Substitutions in a nanobody against a DUF3168 domain-containing protein

A tryptophan on a strand is the landmark of this site, alongside a helix bearing leucines, an aspartate and a glutamine. The target is a DUF3168 domain-containing protein from Betaproteobacteria, possibly just one domain of it, and the binder is a nanobody. All structures and outcomes here are computed, with no experiment behind them.

Target: MADPLAWEMALTRAEFLRLLPVAVGDAPFRIDGDGIVSNGGPPPWRIRLEDRPPRAFGPVGIPVLAVTLEVDADGAARDAFIARFLLGYQRAGG

Starting nanobody: QVQLQESGGGLVQAGGSLRLSCAASGSSISLSNVGWYRQAPGKQREFVAVSFHTLEYEAGSVKGRFTISRDNAKNTVYLQMNSLEPEDTAVYYCNVNIGQDSYWGQGTQVTVSA

The two are predicted to dock like this:
Amino acid sequence: MADPLAWEMALTRAEFLRLLPVAVGDAPFRIDGDGIVSNGGPPPWRIRLEDRPPRAFGPVGIPVLAVTLEVDADGAARDAFIARFLLGYQRAGG
Amino acid sequence: QVQLQESGGGLVQAGGSLRLSCAASGSSISLSNVGWYRQAPGKQREFVAVSFHTLEYEAGSVKGRFTISRDNAKNTVYLQMNSLEPEDTAVYYCNVNIGQDSYWGQGTQVTVSA
């Protein structure tokens, strides 16, 4: 997988994992420590998670989760997976 | 309610540049999946770019030429379009997702002449 995506999300590891099935369209996957690997189904993908120090917001910390996503696809298939994946993590706006 | 206003479209010669803006009102987009799609006549709507948390991702067909950005303080998302080609001609729509609801702008025409 040539070109991983890496970014930070304002959610906990537990919340990320809770939403993951929706984000990948109920495709099966395996969790192995900080790594998550698709268990078949096109396209193959891999995710790595890294807990980062929370960001201060008054008396409450905002969680920061570093996410690395590798998708074994190119062109429109890659774009479609990424767009759908990110939409699966959509949360209510303010 | 949530309203989106796109602007910045128009007619431009190949190789030119345009910057699209989508200003949202009625709800904050700071935590939202926001993006751009386009639809050429007779074709299905096509993904162009998305911004979500700290990620900015552009479709492979426009990567290096188009850049999505947002200004949460102004509740606005942008699409900088450089090195425009005739095949980029389409109506461009901004998309803002809040909770389970999806909101779309009215569309702005971009026409790239050879």

Numbering is sequential, without an antibody scheme. Each candidate makes one substitution in the parent, meaning the best nanobody so far.

Judged against the starting parent, isoleucine in place of Thr54 confers greatly diminished predicted binding. This CDR2 threonine hydrogen-bonds to the backbone of the target's Glu8. Isoleucine has no hydroxyl to do that, which may be why the candidate finds no reliable docking position.

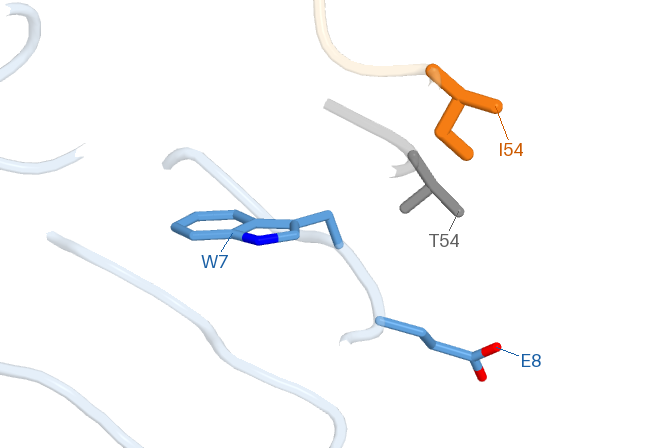
Isoleucine in place of Thr54 near target Trp7 and Glu8, with the old side chain gray, the new one orange and target residues blue. These views use one predicted model apiece and draw its polar contacts as dashes; the text follows the consensus of the predictions, so the two can differ.

Lysine in place of Ser32, in CDR1, seems to help predicted binding. Either residue only grazes the target's Gln90, so direct contact doesn't explain it. Elsewhere, the nanobody's Asn33 gains a hydrogen bond to the target's Leu86 backbone and Phe52 reaches target Met9, while Asn97 loses touch with target Gln90. This candidate becomes the parent.

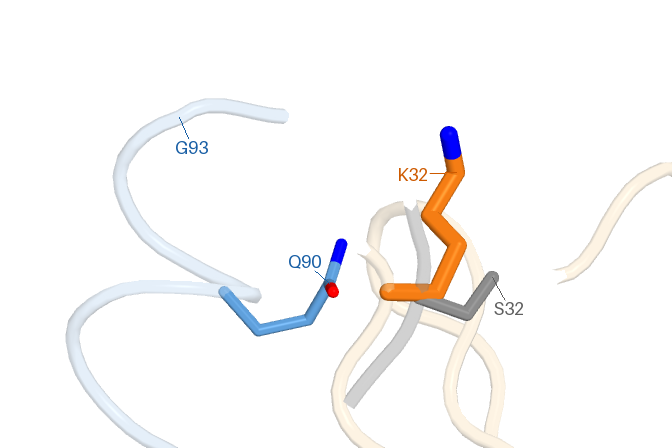
Lysine in place of Ser32, with target Gln90 and Gly93.

Lysine in place of Asn97, in CDR3, reduces predicted affinity. Asparagine rests against the target's Leu87; lysine also reaches Gln90, which gains a hydrogen bond from the nanobody's Gly99 backbone. But the nanobody's Asn33 loses its Leu87 contact and both hydrogen bonds to the helix, probably the greater cost.

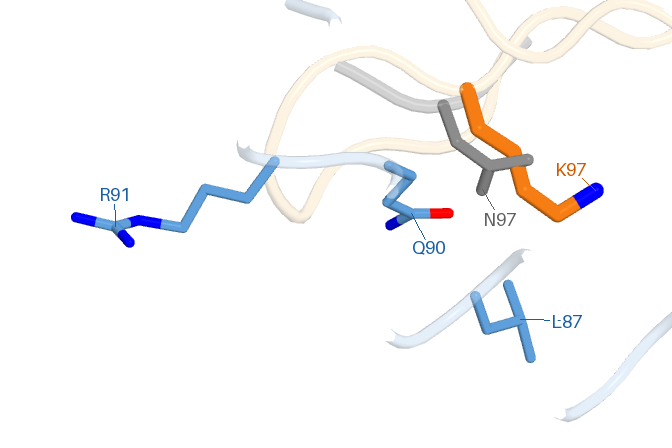
Lysine in place of Asn97, with target Leu87, Gln90 and Arg91.

With tyrosine in place of Phe52, in CDR2, predicted affinity stands above the parent's. The ring still lies against the target's Met9, Leu86, Tyr89 and Gln90, and now also touches Gly94 and hydrogen-bonds to the Gln90 and Gly94 backbones. The nanobody's His53 bonds to Gly94 too, and Asn97 regains Gln90. The hydroxyl apparently adds polar anchoring without sacrificing packing. The parent now carries Lys32 and Tyr52.

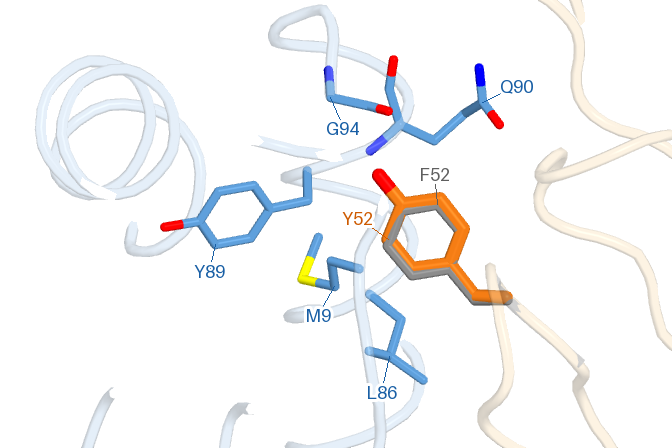
Tyrosine in place of Phe52, with target Met9, Leu86, Tyr89, Gln90 and Gly94.

Incorporating glutamine in place of Asn33, in CDR1, is expected to reduce affinity sharply. The longer amide keeps contact with the target's Leu87 and Gln90 and adds packing on Leu86, but its hydrogen bond moves from the Leu86 backbone to that of Leu87. The nanobody's Asn97 loses Gln90, while Val50 and Gln100 gain contacts. These shifts don't clearly account for so large a drop.

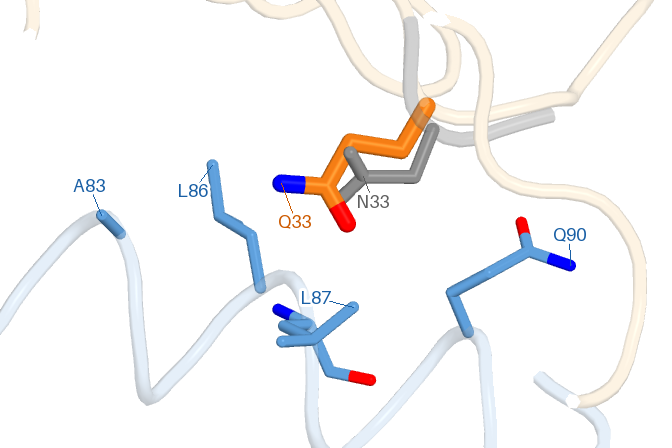
Glutamine in place of Asn33, with target Leu86, Leu87 and Gln90.

Compared with the parent, phenylalanine in place of Leu55 gives much weaker predicted binding. This CDR2 leucine nestles against the target's Trp7 and Leu86, bridging strand and helix. The candidate has no dependable placement, perhaps because a rigid ring is too bulky here.

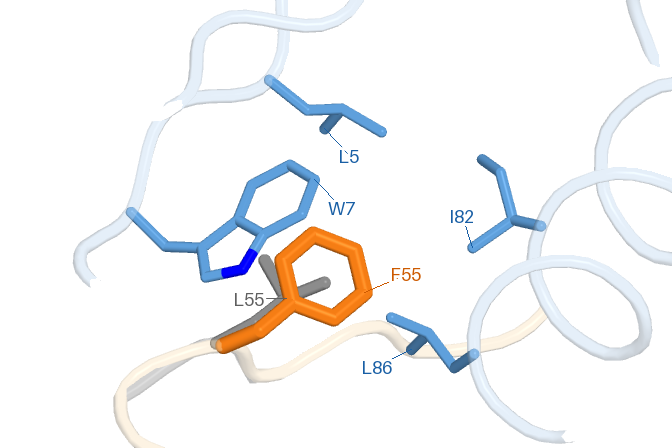
Phenylalanine in place of Leu55, with target Leu5, Trp7, Ile82 and Leu86.

Tyrosine in place of Leu55 seems to hurt predicted binding badly. Again no convincing complex emerges to replace leucine's packing on target Trp7 and Leu86. Both rings faring poorly suggests that shape matters on this hydrophobic patch.

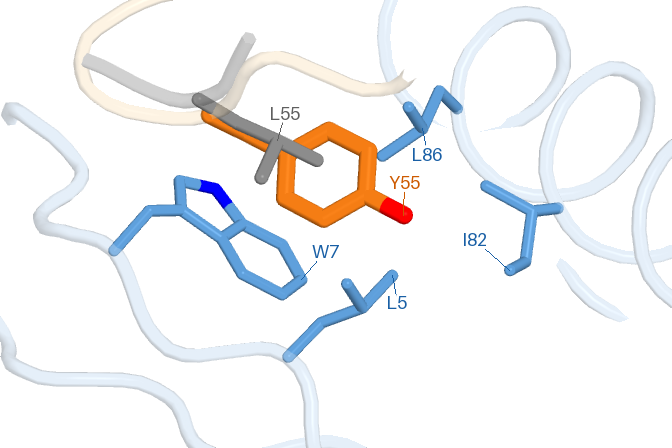
Tyrosine in place of Leu55, overlaid on the parent's pose, with target Trp7, Ile82 and Leu86.

Leucine in place of Asn33 is roughly neutral for predicted affinity, and the parent stays. Leucine gives up the hydrogen bond to the target's Leu86 backbone but packs against Leu86, Leu87 and Gln90, keeping the main-chain bond to Gln90. So the Leu86 bond looks dispensable, and its loss alone cannot explain glutamine's result. Leucine is closer to asparagine in length and shape, which may matter more.

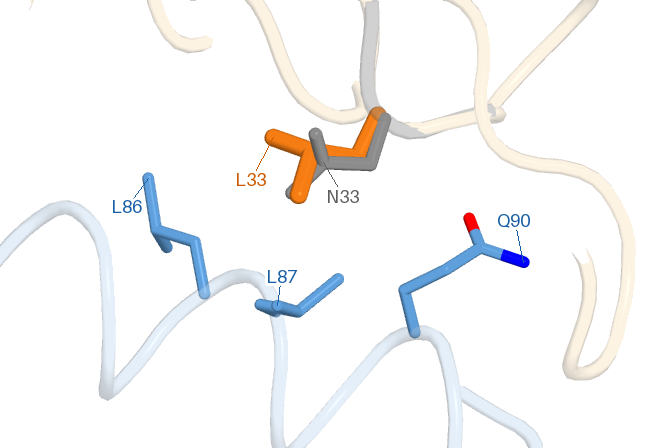
Leucine in place of Asn33, with target Leu86, Leu87 and Gln90.

With aspartate in place of Tyr52, predicted affinity falls far below the parent's. Aspartate touches the target's Leu86 and hydrogen-bonds to Gln90, but abandons Met9, Tyr89 and Gly94. The nanobody's Asn33 also loses both hydrogen bonds. A short, charged side chain seems unable to fill the ring's space.

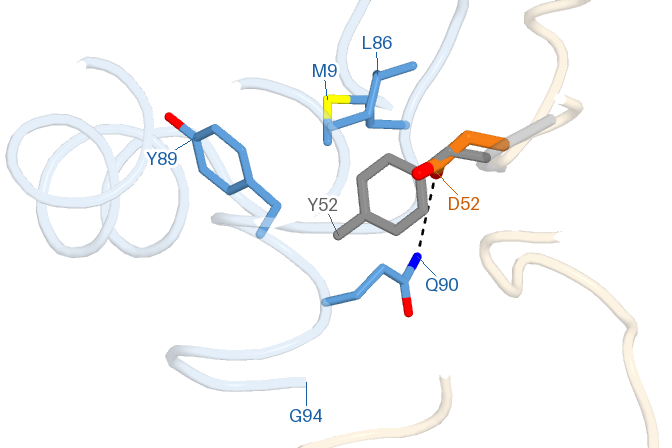
Aspartate in place of Tyr52, with target Met9, Leu86, Tyr89, Gln90 and Gly94.

Putting tyrosine in place of Ala59, in CDR2, is predicted to cut affinity steeply. Alanine just brushes the target's Asp79, and the candidate cannot be placed reliably. A large ring might crowd the spot where the nanobody's Tyr57 and Gly60 hydrogen-bond to that aspartate.

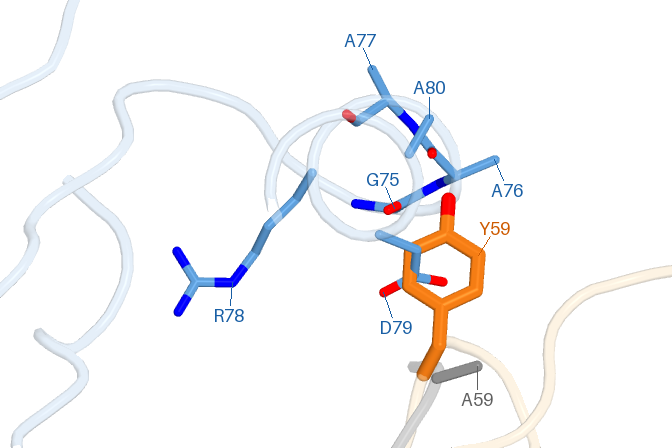
Tyrosine in place of Ala59, overlaid on the parent's pose, with target residues Gly75 through Ala80.

Against the parent that now has Tyr52, lysine in place of Asn97 confers greatly diminished predicted binding. Asparagine packs against target Leu87 and Gln90; lysine keeps Leu87 but swaps the Gln90 packing for a main-chain hydrogen bond. The nanobody's Asn33 again loses its Leu86 bond and Leu87 contact, and framework Phe47 leaves target Ala83, suggesting a disturbed fit along the helix.

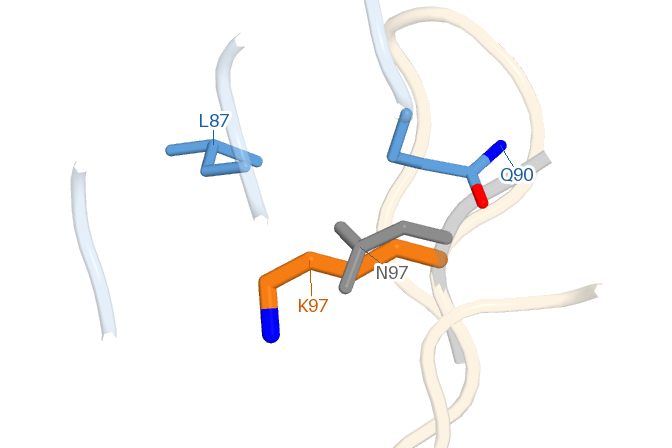
Lysine in place of Asn97, with target Leu87 and Gln90.

Histidine in place of Lys32 seems to do little to predicted binding. It hydrogen-bonds to the target's Gln90, which lysine only skims, but a bond at the rim may merely replace one to water. Lys32 stays.

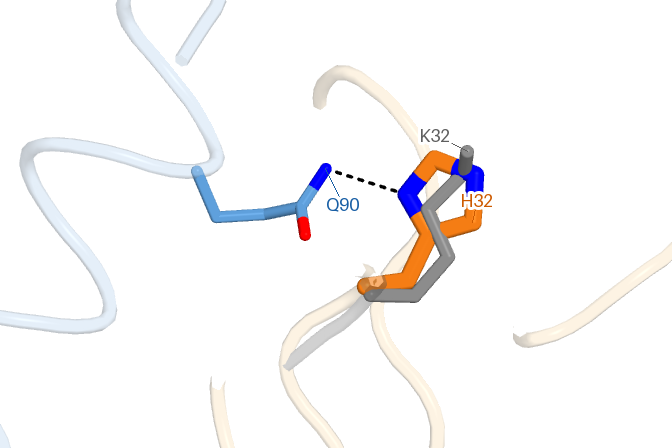
Histidine in place of Lys32, with target Gln90.

Isoleucine in place of Thr54, tried on the current parent, greatly reduces predicted affinity. Threonine now packs against the target's Glu8 and bonds to its backbone through both side chain and main chain. Isoleucine again yields no trustworthy complex, consistent with this strand needing a small polar partner.

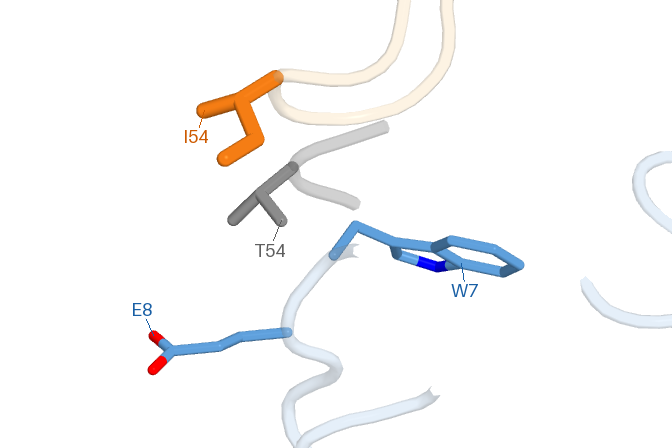
Isoleucine in place of Thr54, with target Trp7 and Glu8.

With tyrosine in place of His53, in CDR2, predicted affinity stands far below the parent's. Tyrosine keeps the contacts with target Met9 and Ala10 and the bond to Gly94, but loses histidine's bond to the Ala10 backbone. The nanobody's Thr54 also loses its packing and main-chain bond with target Glu8, so the larger ring may pry the loop from the strand.

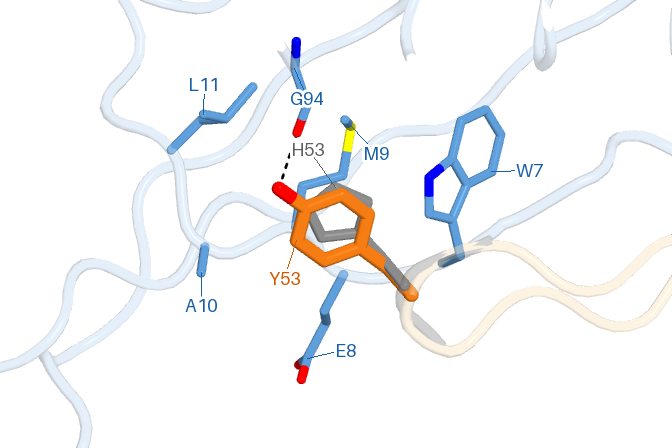
Tyrosine in place of His53, with target Glu8, Met9, Ala10 and Gly94.

Incorporating arginine in place of Tyr52 is expected to lower affinity drastically. No credible pose results, so there are no new contacts to inspect. A flexible, charged chain probably substitutes poorly for a ring among the target's Met9, Leu86 and Tyr89.

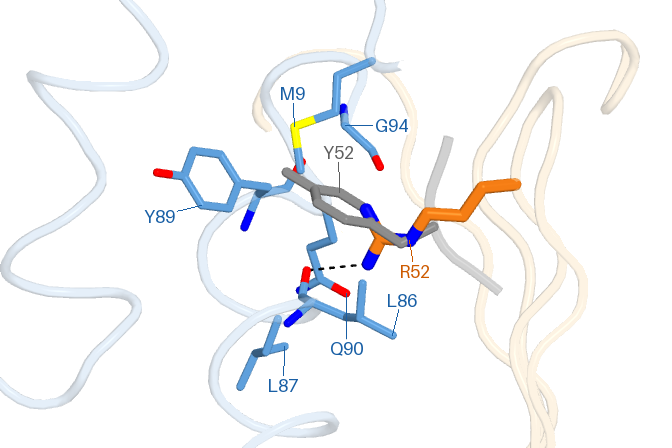
Arginine in place of Tyr52, with target Met9, Leu86, Tyr89, Gln90 and Gly94.

Relative to the parent, leucine in place of Asn97 gives much poorer predicted binding. It keeps asparagine's contacts with target Leu87 and Gln90 and adds a main-chain bond to Gln90. However, the nanobody's Thr54 loses its packing on target Glu8, and Asn33 loses Leu87, as it does with both lysine candidates. Displacing Asn33 may be the shared problem, though the contacts don't settle it.

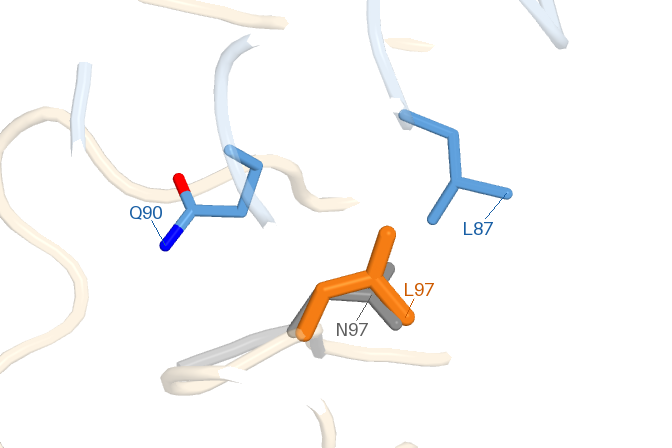
Leucine in place of Asn97, with target Leu87 and Gln90.

The best design overall has lysine in place of Ser32 and tyrosine in place of Phe52. Its predicted binding is far better than the starting nanobody's, and its interface is modelled with confidence.

Final nanobody: QVQLQESGGGLVQAGGSLRLSCAASGSSISLKNVGWYRQAPGKQREFVAVSYHTLEYEAGSVKGRFTISRDNAKNTVYLQMNSLEPEDTAVYYCNVNIGQDSYWGQGTQVTVSA

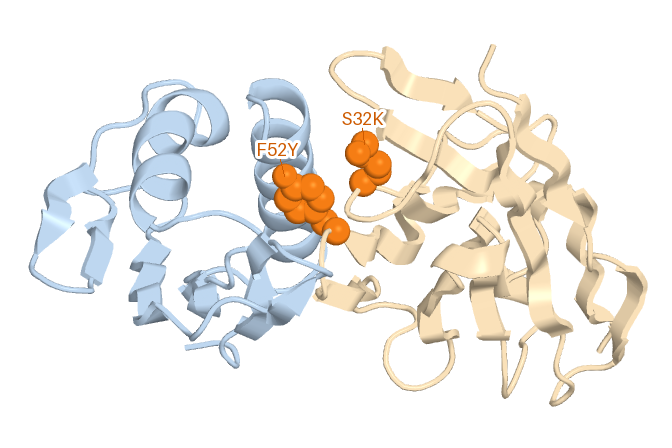
The whole final complex, target pale blue and nanobody pale orange, with the substituted Lys32 and Tyr52 side chains as orange spheres.

For this target, the predictions favor an interface carried mainly by CDR2. Position 52 wants an aromatic ring between the target's strand and helix, preferably tyrosine, which also bonds to its backbone. His53 and Thr54 supply compact polar partners for the target backbone at Ala10 and Glu8, and Leu55 provides aliphatic packing against its Trp7 and Leu86. The nanobody's Phe47, Tyr57 and Gly60 meet target Asp79, though none is varied here.

Facing the target's Leu87 and Gln90, the predictions favor asparagine or leucine at nanobody position 33 and asparagine at 97, with lysine or histidine nearby at 32. They argue against aspartate or arginine at 52, tyrosine at 53 or 59, isoleucine at 54, aromatic rings at 55, glutamine at 33, and lysine or leucine at 97. A new contact seems worth little if it unsettles its neighbours.